# Reading a nanobody interface on a DUF424 family protein, one mutation at a time

The target is a DUF424 family protein from Candidatus Thermoplasmatota, and the binder is a nanobody.

Target sequence: MNQEGGDTVSQAKKICIKMYVVGNEIMVAACDAELVGKTLKDGDINFKVSKDFYYDIQGDMKMLEEHLQKATIANLVGERCVKCGVEMGLIMEENILIIDGVPHAQFALMI

Starting nanobody sequence: DVQLQASGGGSVQAGGSLRLSCVASQNILFSNPMGWYRQVPGSQRERVALIGIALTAIAGSVEGRFTISRDNAKNSIYLQMNNLKPEDSAVYYCRALVGRYYWGQGTQVTVSS

Computed backbone of the complex, before any changes:
């Protein structure tokens, strides 16, 4: 059994992903895994990180990138998921909403 | 581009009701939050209400009087405004986020004493 004497970052932090195919659209809903099931509240904003919407599989950031490459629409919650969208050039930073300290962003491709 | 068409404004006496509608040119309600904002001359637009799959919001100043709803089949959101007060007079704007913010044309609401 490995000793846990400190915080290590040797394992990839997990995210939750659910993919939806509706007609010609591919939507990816993704959130940082620790957020699943939480309700984020910020003033009058109520944001429910529901398992039914965000969770089909659990994966790492590489898996998220692969899903986002296919996505025509995405709904991202959490610092890691949103940062991934920003780094891929899919999310503009000015369009990030901060809710209870948690970033949320969406994109849709214009075709 | 996404086009948003807001309607339903008008003049009403205090205590009256109006229902605003906003129709999107394409089906975006499934995956994107939309909302209502209002502006009086000389002020910034203020958020009145938001609706999305995961997100809802209603400004404290209108809570209990205004209700936001959506109809996915009609690509529309609505703002039911009850018990209107003169301070609710403003131009009301519909907004959607689809990669960027898209604004509808405003619809004037005027509430007289």

Every structure and every outcome below is a model's prediction, not a laboratory measurement. Residues are numbered sequentially along each chain.

## CDR1 and CDR2 across the target's strands

The first variant carries Pro33 to Leu, in CDR1. Pro33 packs against the target's Gln106, a strand residue. The mutation is predicted to strengthen binding, so Leu33 joins the incumbent. The new side chain makes only light contact with the target's Leu97 and Gln106. Leucine offers a flexible greasy surface in place of a rigid ring, but contacts this slight don't really explain the gain.

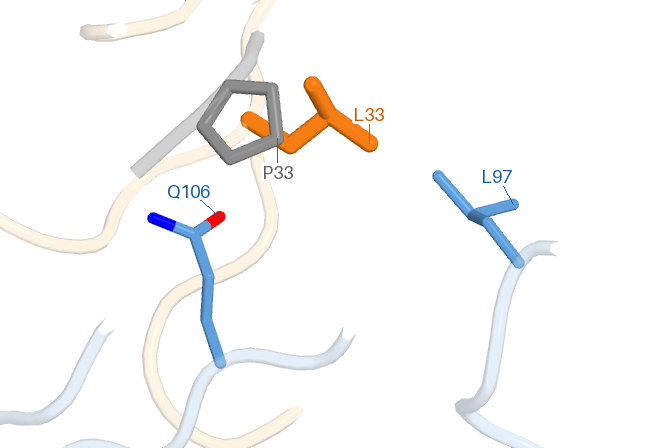
Pro33 to Leu in close-up, with the old side chain in gray, the new one in orange, and the target's Leu97 and Gln106 in blue. Dashes in these pictures mark polar contacts in a single prediction; some don't hold up in repeat predictions, and the text doesn't count them.

Next comes Leu55 to Ala, in CDR2. Leu55 packs on the target's Ile45 and Phe47, two strand residues. Predicted affinity falls sharply, and the incumbent keeps Leu55. The model no longer settles on a dependable arrangement, so there are no new contacts to interpret. Alanine is much smaller, and the likely problem is lost hydrophobic contact with Ile45 and Phe47.

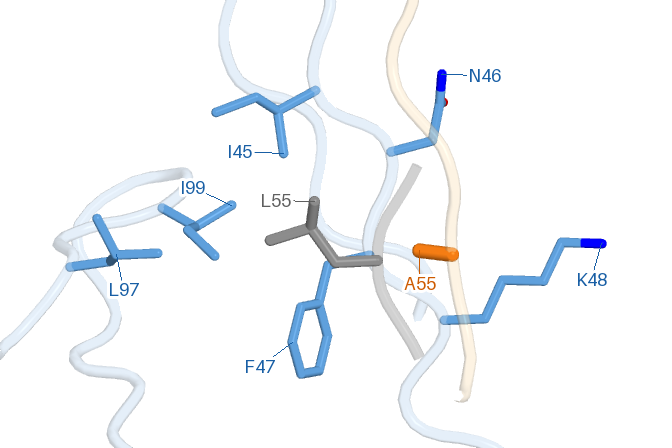
Leu55 to Ala, laid onto the earlier design's pose, with the target's Ile45, Asn46, Phe47, Lys48, Leu97 and Ile99.

A double variant pairs Ile58 to Lys in CDR2 with Tyr101 to Leu in CDR3. Ile58 lightly touches the target's Asp44, and Tyr101 brushes its Asn95. Together the mutations are predicted to weaken binding, so neither is kept. Lys58 still makes only slight contact with Asp44 despite its opposite charge, while Leu101 has no lasting contact. Elsewhere, Asn32 now packs on Gln106, but Arg47 stops packing on Ile45. That loss may contribute, though the pair can't be separated.

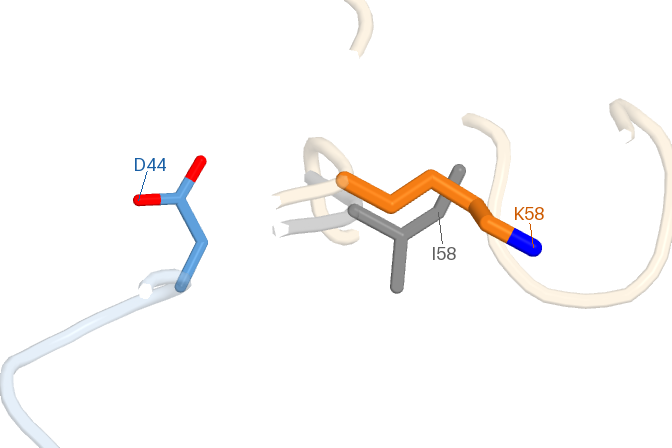
Ile58 to Lys beside the target's Asp44.

Another pair combines Phe30 to Trp in CDR1 with Ala57 to Arg in CDR2. Phe30 packs on the target's Val22, Met27 and Ile73; Ala57 sits against Asp44 and Ile45. This variant is predicted to bind far worse, and the incumbent stands. With no reliable pose, the new contacts are unknown. Both replacements are larger than what they replace, so crowding is a reasonable suspicion, but the result doesn't say which one is at fault.

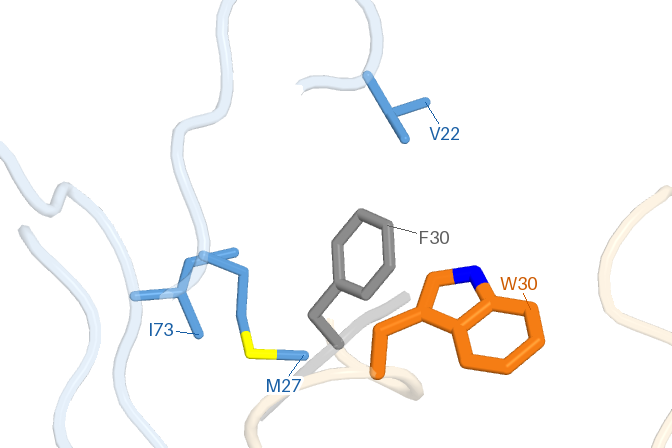
Phe30 to Trp, laid onto the earlier design's pose, with the target's Val22, Met27 and Ile73.

## CDR1 and CDR3 around Gln106 and Ala108

Ser31 to Pro changes a CDR1 residue whose backbone hydrogen-bonds to the target's Gln106. The mutation is predicted to weaken binding severely, and Ser31 stays. The model can't place this variant with confidence. Proline stiffens the backbone and reduces its capacity for hydrogen bonding, which probably suits this position poorly.

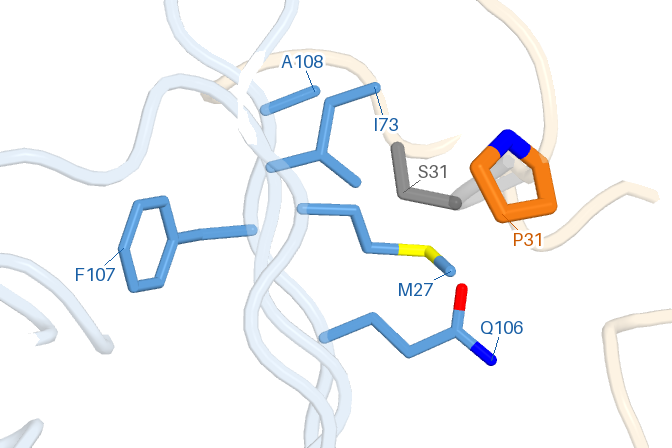
Ser31 to Pro, with the target's Met27, Ile73, Gln106, Phe107 and Ala108.

The next variant joins Gln26 to Lys in CDR1 and Gly99 to Glu in CDR3. Gln26 has no lasting target contact, while Gly99 lightly touches the target's Ala108. Predicted affinity falls a long way, and both original residues remain. Again there is no trustworthy pose. Glu99 would bring a negative charge toward a largely nonpolar patch, a plausible liability, but Lys26 changes at the same time.

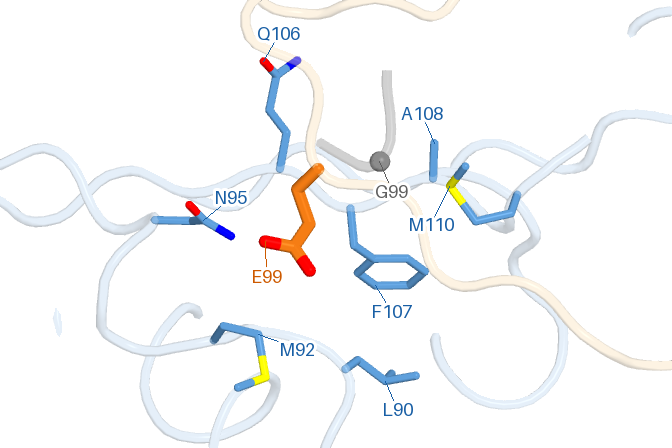
Gly99 to Glu, laid onto the earlier design's pose, with the target's Leu90, Met92, Asn95, Gln106, Phe107, Ala108 and Met110.

Leu29 to Phe in CDR1 is then combined with Gly99 to Ser in CDR3. At this stage Leu29 has no steady contact with the target, and Gly99 still only grazes Ala108. The combination is predicted to bind far worse, leaving the incumbent unchanged. No dependable placement emerges for either new side chain, and the contacts offer no explanation. Blame can't be assigned to one mutation.

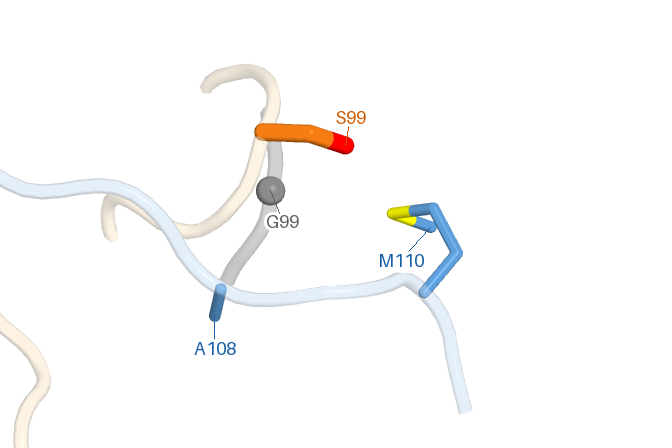
Gly99 to Ser, laid onto the earlier design's pose, with the target's Ala108 and Met110.

## The CDR2 strand and its CDR1 neighbors

Two adjacent CDR2 residues change together here: Ala54 to Thr and Leu55 to Met. Ala54 packs on the target's Phe47 and shares a backbone-to-backbone hydrogen bond with Lys48; Leu55 covers Ile45 and Phe47. The pair is predicted to improve binding, and both mutations enter the incumbent. Thr54 keeps the hydrogen bond and now reaches Phe53 and Tyr54 on the target's helix as well as Phe47. Met55 retains the old contacts. Phe30's backbone also gains a hydrogen bond to Gln106. Threonine's extra size probably helps, but Met55 arrives with it, so the credit is shared.

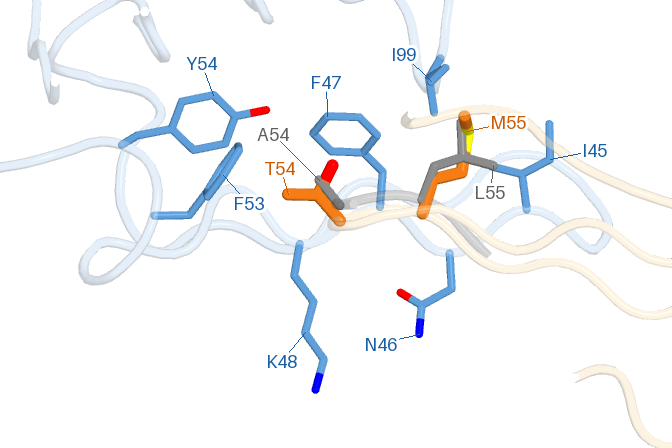
Ala54 to Thr and Leu55 to Met, with the target's Ile45, Asn46, Phe47, Lys48, Phe53, Tyr54 and Ile99.

Position 33 returns with Leu33 to Lys. The leucine lightly touches the target's Leu97 and Gln106. Predicted affinity is essentially unchanged, so Leu33 is retained. Lys33 keeps a faint contact with Gln106 and loses the one with Leu97. With so little contact to begin with, this spot appears tolerant of either a greasy or a charged side chain.

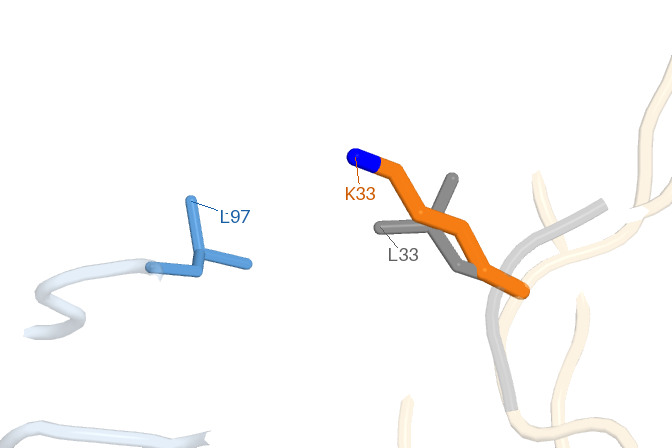
Leu33 to Lys near the target's Leu97.

Leu29 to Phe now appears alongside Ala57 to Arg. In the current incumbent Leu29 packs on the target's Val22, while Ala57 packs on Asp44 and Ile45. The double variant is predicted to bind far worse and is dropped. Its pose is too uncertain to read. Arginine's charge could in principle suit Asp44, yet its bulk may not fit where alanine sits. That remains a guess, because Phe29 is present too.

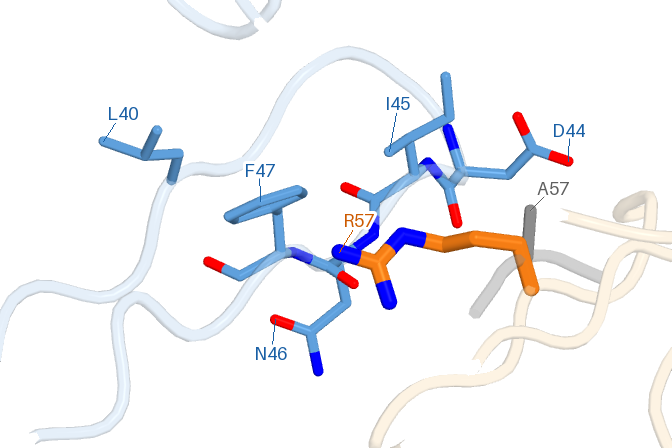
Ala57 to Arg, laid onto the earlier design's pose, with the target's Leu40, Asp44, Ile45, Asn46 and Phe47.

The following variant carries Leu29 to Ile and Gly99 to Ser. Leu29 packs on Val22, and Gly99 lightly touches the target's Ala108 and Met110. Together they are predicted to weaken binding greatly, so the incumbent holds. Ile29 loses its steady target contact. Ser99 makes slight contact with Asn95, Ala108 and Met110. The lost packing on Val22 may matter, but the two mutations can't be judged apart.

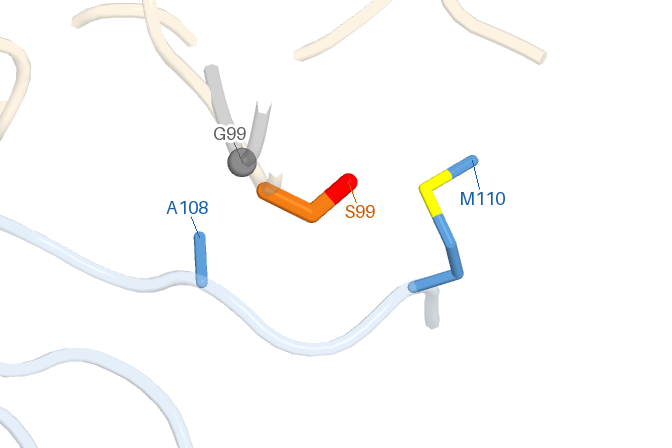
Gly99 to Ser beside the target's Ala108 and Met110.

Asn32 to Tyr alters a CDR1 residue with two polar links: a hydrogen bond to the target's His104, and another from its backbone to Gln106. This single mutation is predicted to weaken binding severely, and Asn32 stays. Tyr32 only grazes Gln106, both hydrogen bonds are gone, and neighboring Phe30 loses its packing on Ile73 and its backbone bond to Gln106. The larger aromatic side chain probably can't be accommodated without disturbing this polar arrangement.

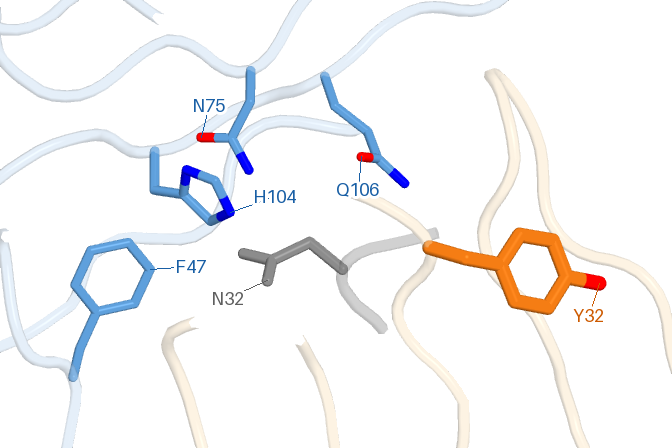
Asn32 to Tyr, with the target's Phe47, Asn75, His104 and Gln106.

Ala57 to His tests position 57 alone. The alanine packs on Asp44 and Ile45. Predicted affinity drops steeply, and Ala57 remains. The model offers no reliable pose. Since histidine is the only change, its greater size is a likely cause at what seems to be a tight spot.

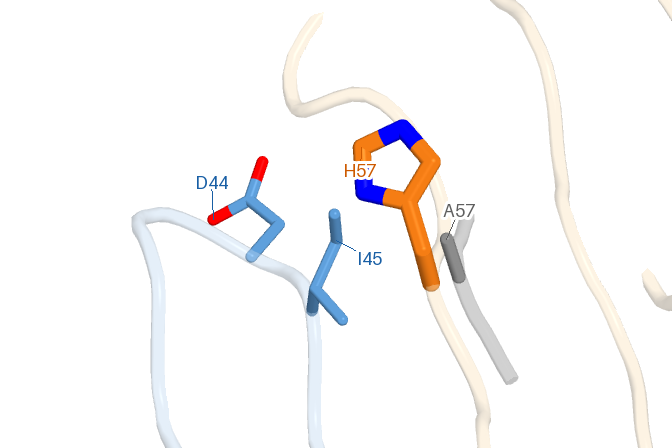
Ala57 to His, with the target's Asp44 and Ile45.

Met55 to Ile and Ala57 to Gly form the next pair. Met55 packs on Ile45 and Phe47, and Ala57 on Asp44 and Ile45. The variant is predicted to bind about as well as the incumbent, which is left as it is. Ile55 preserves both hydrophobic contacts, whereas Gly57 barely meets its two. Leu50 now packs on Ile45, and Ile58 gains a backbone-to-backbone hydrogen bond with Asp44. These gains may offset the thinner contact at 57.

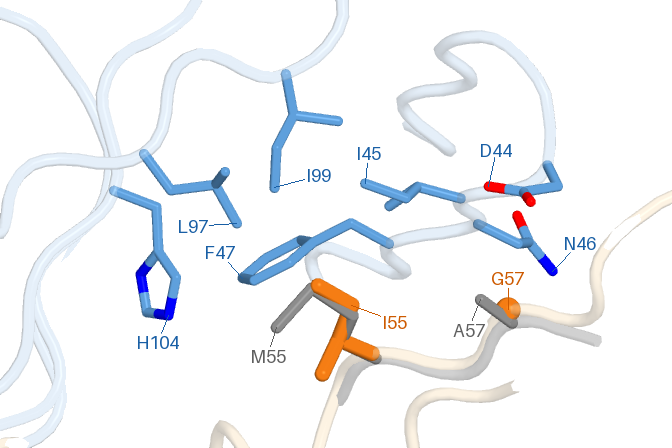
Met55 to Ile and Ala57 to Gly, with the target's Asp44, Ile45, Asn46, Phe47, Leu97, Ile99 and His104.

## CDR3 beside the target's C-terminal end

Gly99 to Tyr puts a large aromatic where glycine lightly touches the target's Ala108 and Met110. It is predicted to strengthen binding, and Tyr99 becomes part of the incumbent. The new side chain packs on Ala108, Leu109 and Met110. The binder's Leu97 gains a backbone hydrogen bond to Gln106, while Phe30 loses its own. Tyrosine's broad, mostly nonpolar ring probably suits this hydrophobic patch.

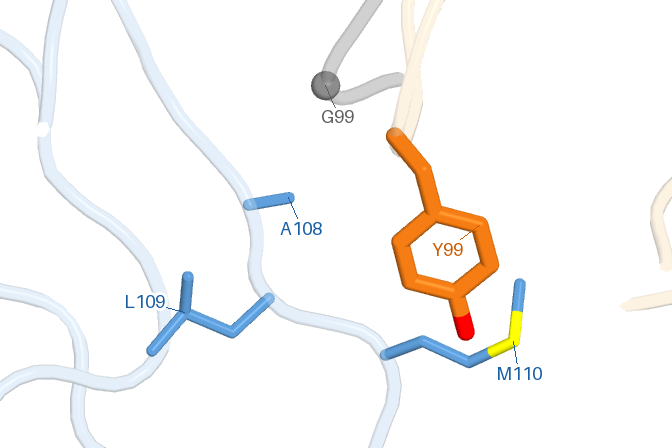
Gly99 to Tyr, with the target's Ala108, Leu109 and Met110.

## CDR1 and CDR2 with the new CDR3 in place

The next variant combines Leu29 to Phe with Met55 to Leu, the latter restoring the starting residue. Leu29 lightly touches Val22; Met55 packs on Ile45 and Phe47. Predicted affinity rises, and both mutations are adopted. Phe29 now packs on Val22, and Leu55 keeps the same two partners as methionine. Phe30 shifts, giving up Tyr20, Val22 and Met27 for Ala108. The larger aromatic at 29 may help, though the pair shares the credit.

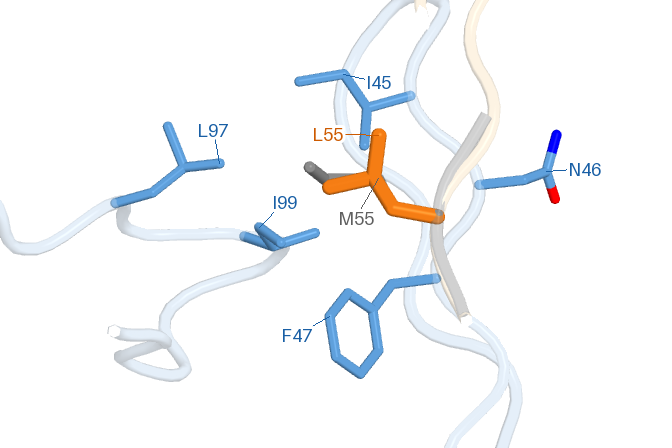
Met55 to Leu, with the target's Ile45, Asn46, Phe47, Leu97 and Ile99.

Ala59 to Glu sits at the end of CDR2, where alanine slightly touches the target's Asp44. The change is predicted to leave binding roughly level, and Ala59 is kept. Residue 59 gains a backbone hydrogen bond to Asp44, but glutamate also brings a negative charge near another one. Those effects may cancel.

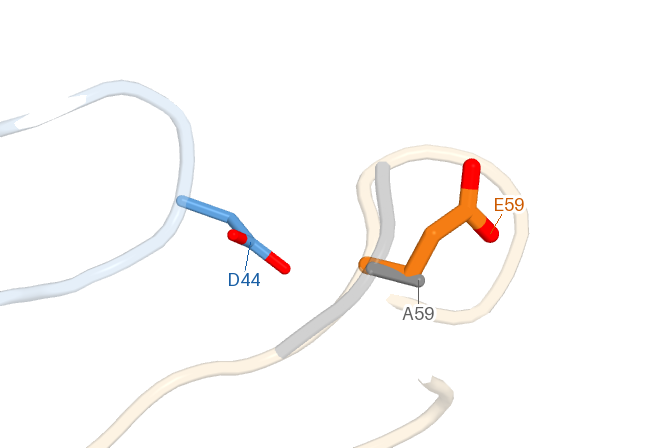
Ala59 to Glu near the target's Asp44.

Phe29 to Asn replaces the aromatic that packs on Val22. The variant is predicted to bind far worse, so Phe29 stays. Asn29 has no lasting target contact; Phe30 moves onto Val22 but leaves Ala108. A small polar side chain is probably a poor substitute for hydrophobic packing here.

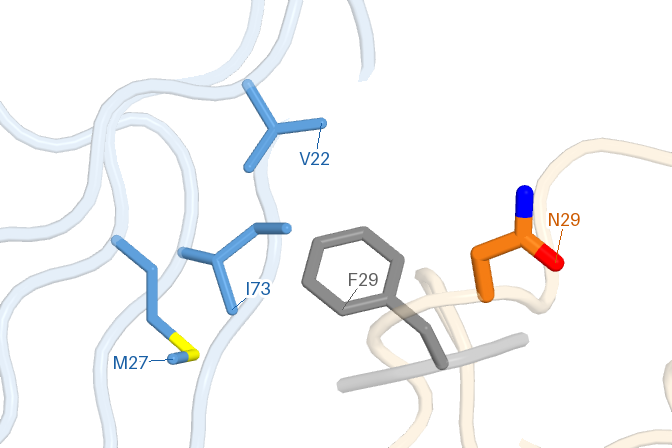
Phe29 to Asn, with the target's Val22, Met27 and Ile73.

Ser31 to Thr makes a modest change to a residue that lightly touches Gln106. Predicted binding is about the same, and the incumbent keeps Ser31. Thr31 gains a hydrogen bond to Gln106, yet this brings no clear predicted benefit. Both residues are small and carry a hydroxyl, which may explain why the swap matters so little.

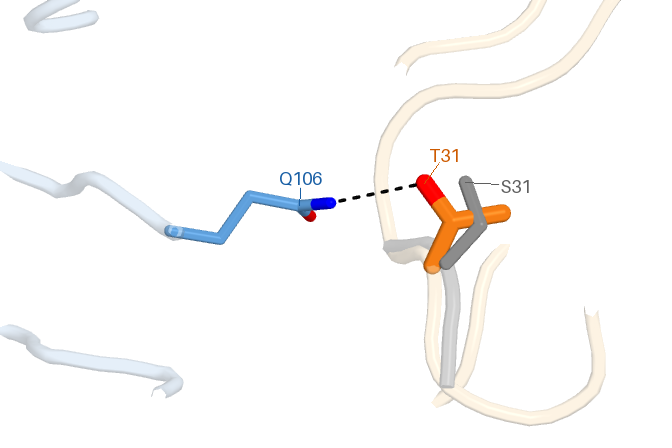
Ser31 to Thr beside the target's Gln106.

The overall best is therefore the incumbent with Phe29, Leu33, Thr54 and Tyr99, and with leucine back at position 55. It is predicted to bind far better than the starting design.

Final nanobody sequence: DVQLQASGGGSVQAGGSLRLSCVASQNIFFSNLMGWYRQVPGSQRERVALIGITLTAIAGSVEGRFTISRDNAKNSIYLQMNNLKPEDSAVYYCRALVYRYYWGQGTQVTVSS

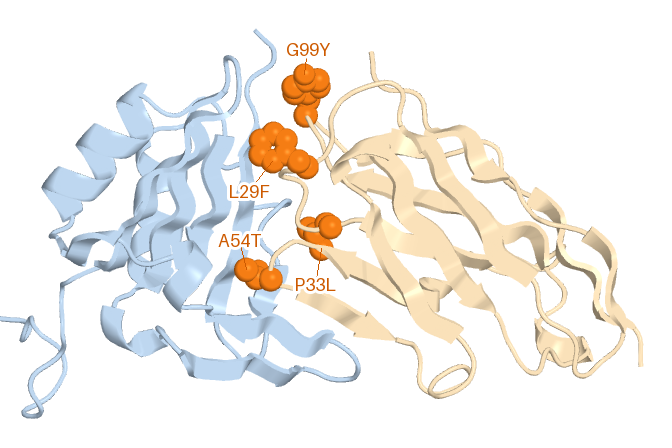
The whole final complex, with the target in pale blue, the binder in pale orange, and the side chains that differ from the start as orange spheres.

## What this target wants from a binder

The predictions favor a hydrophobic CDR2 side chain at position 55, over the target's Ile45 and Phe47. Leucine, methionine and isoleucine all keep that contact, while alanine fares far worse. Beside it, Thr54 reaches Phe47, Phe53 and Tyr54, though its benefit was never isolated from that of Met55. Position 57 favors something small: histidine alone is predicted to be very damaging, both arginine combinations fail, and glycine is tolerated in a pair.

In CDR1, keep Asn32 for its hydrogen bonds to His104 and Gln106. Phe29 looks valuable in the final setting, where asparagine is much worse, but two earlier pairs containing Phe29 failed, so its effect may depend on its surroundings or on its partners. Ser31 accepts threonine but not proline. Position 33 is forgiving between leucine and lysine.

In CDR3, the predictions favor a large aromatic at 99 against Ala108, Leu109 and Met110. Serine and glutamate appear only in failed pairs, so caution about them is sensible, not proven. Finally, Arg47 forms a salt bridge with Asp44 in both the starting and final designs. It was never mutated, so keeping it is a prudent default, and adding negative charge near Asp44 offers no predicted gain.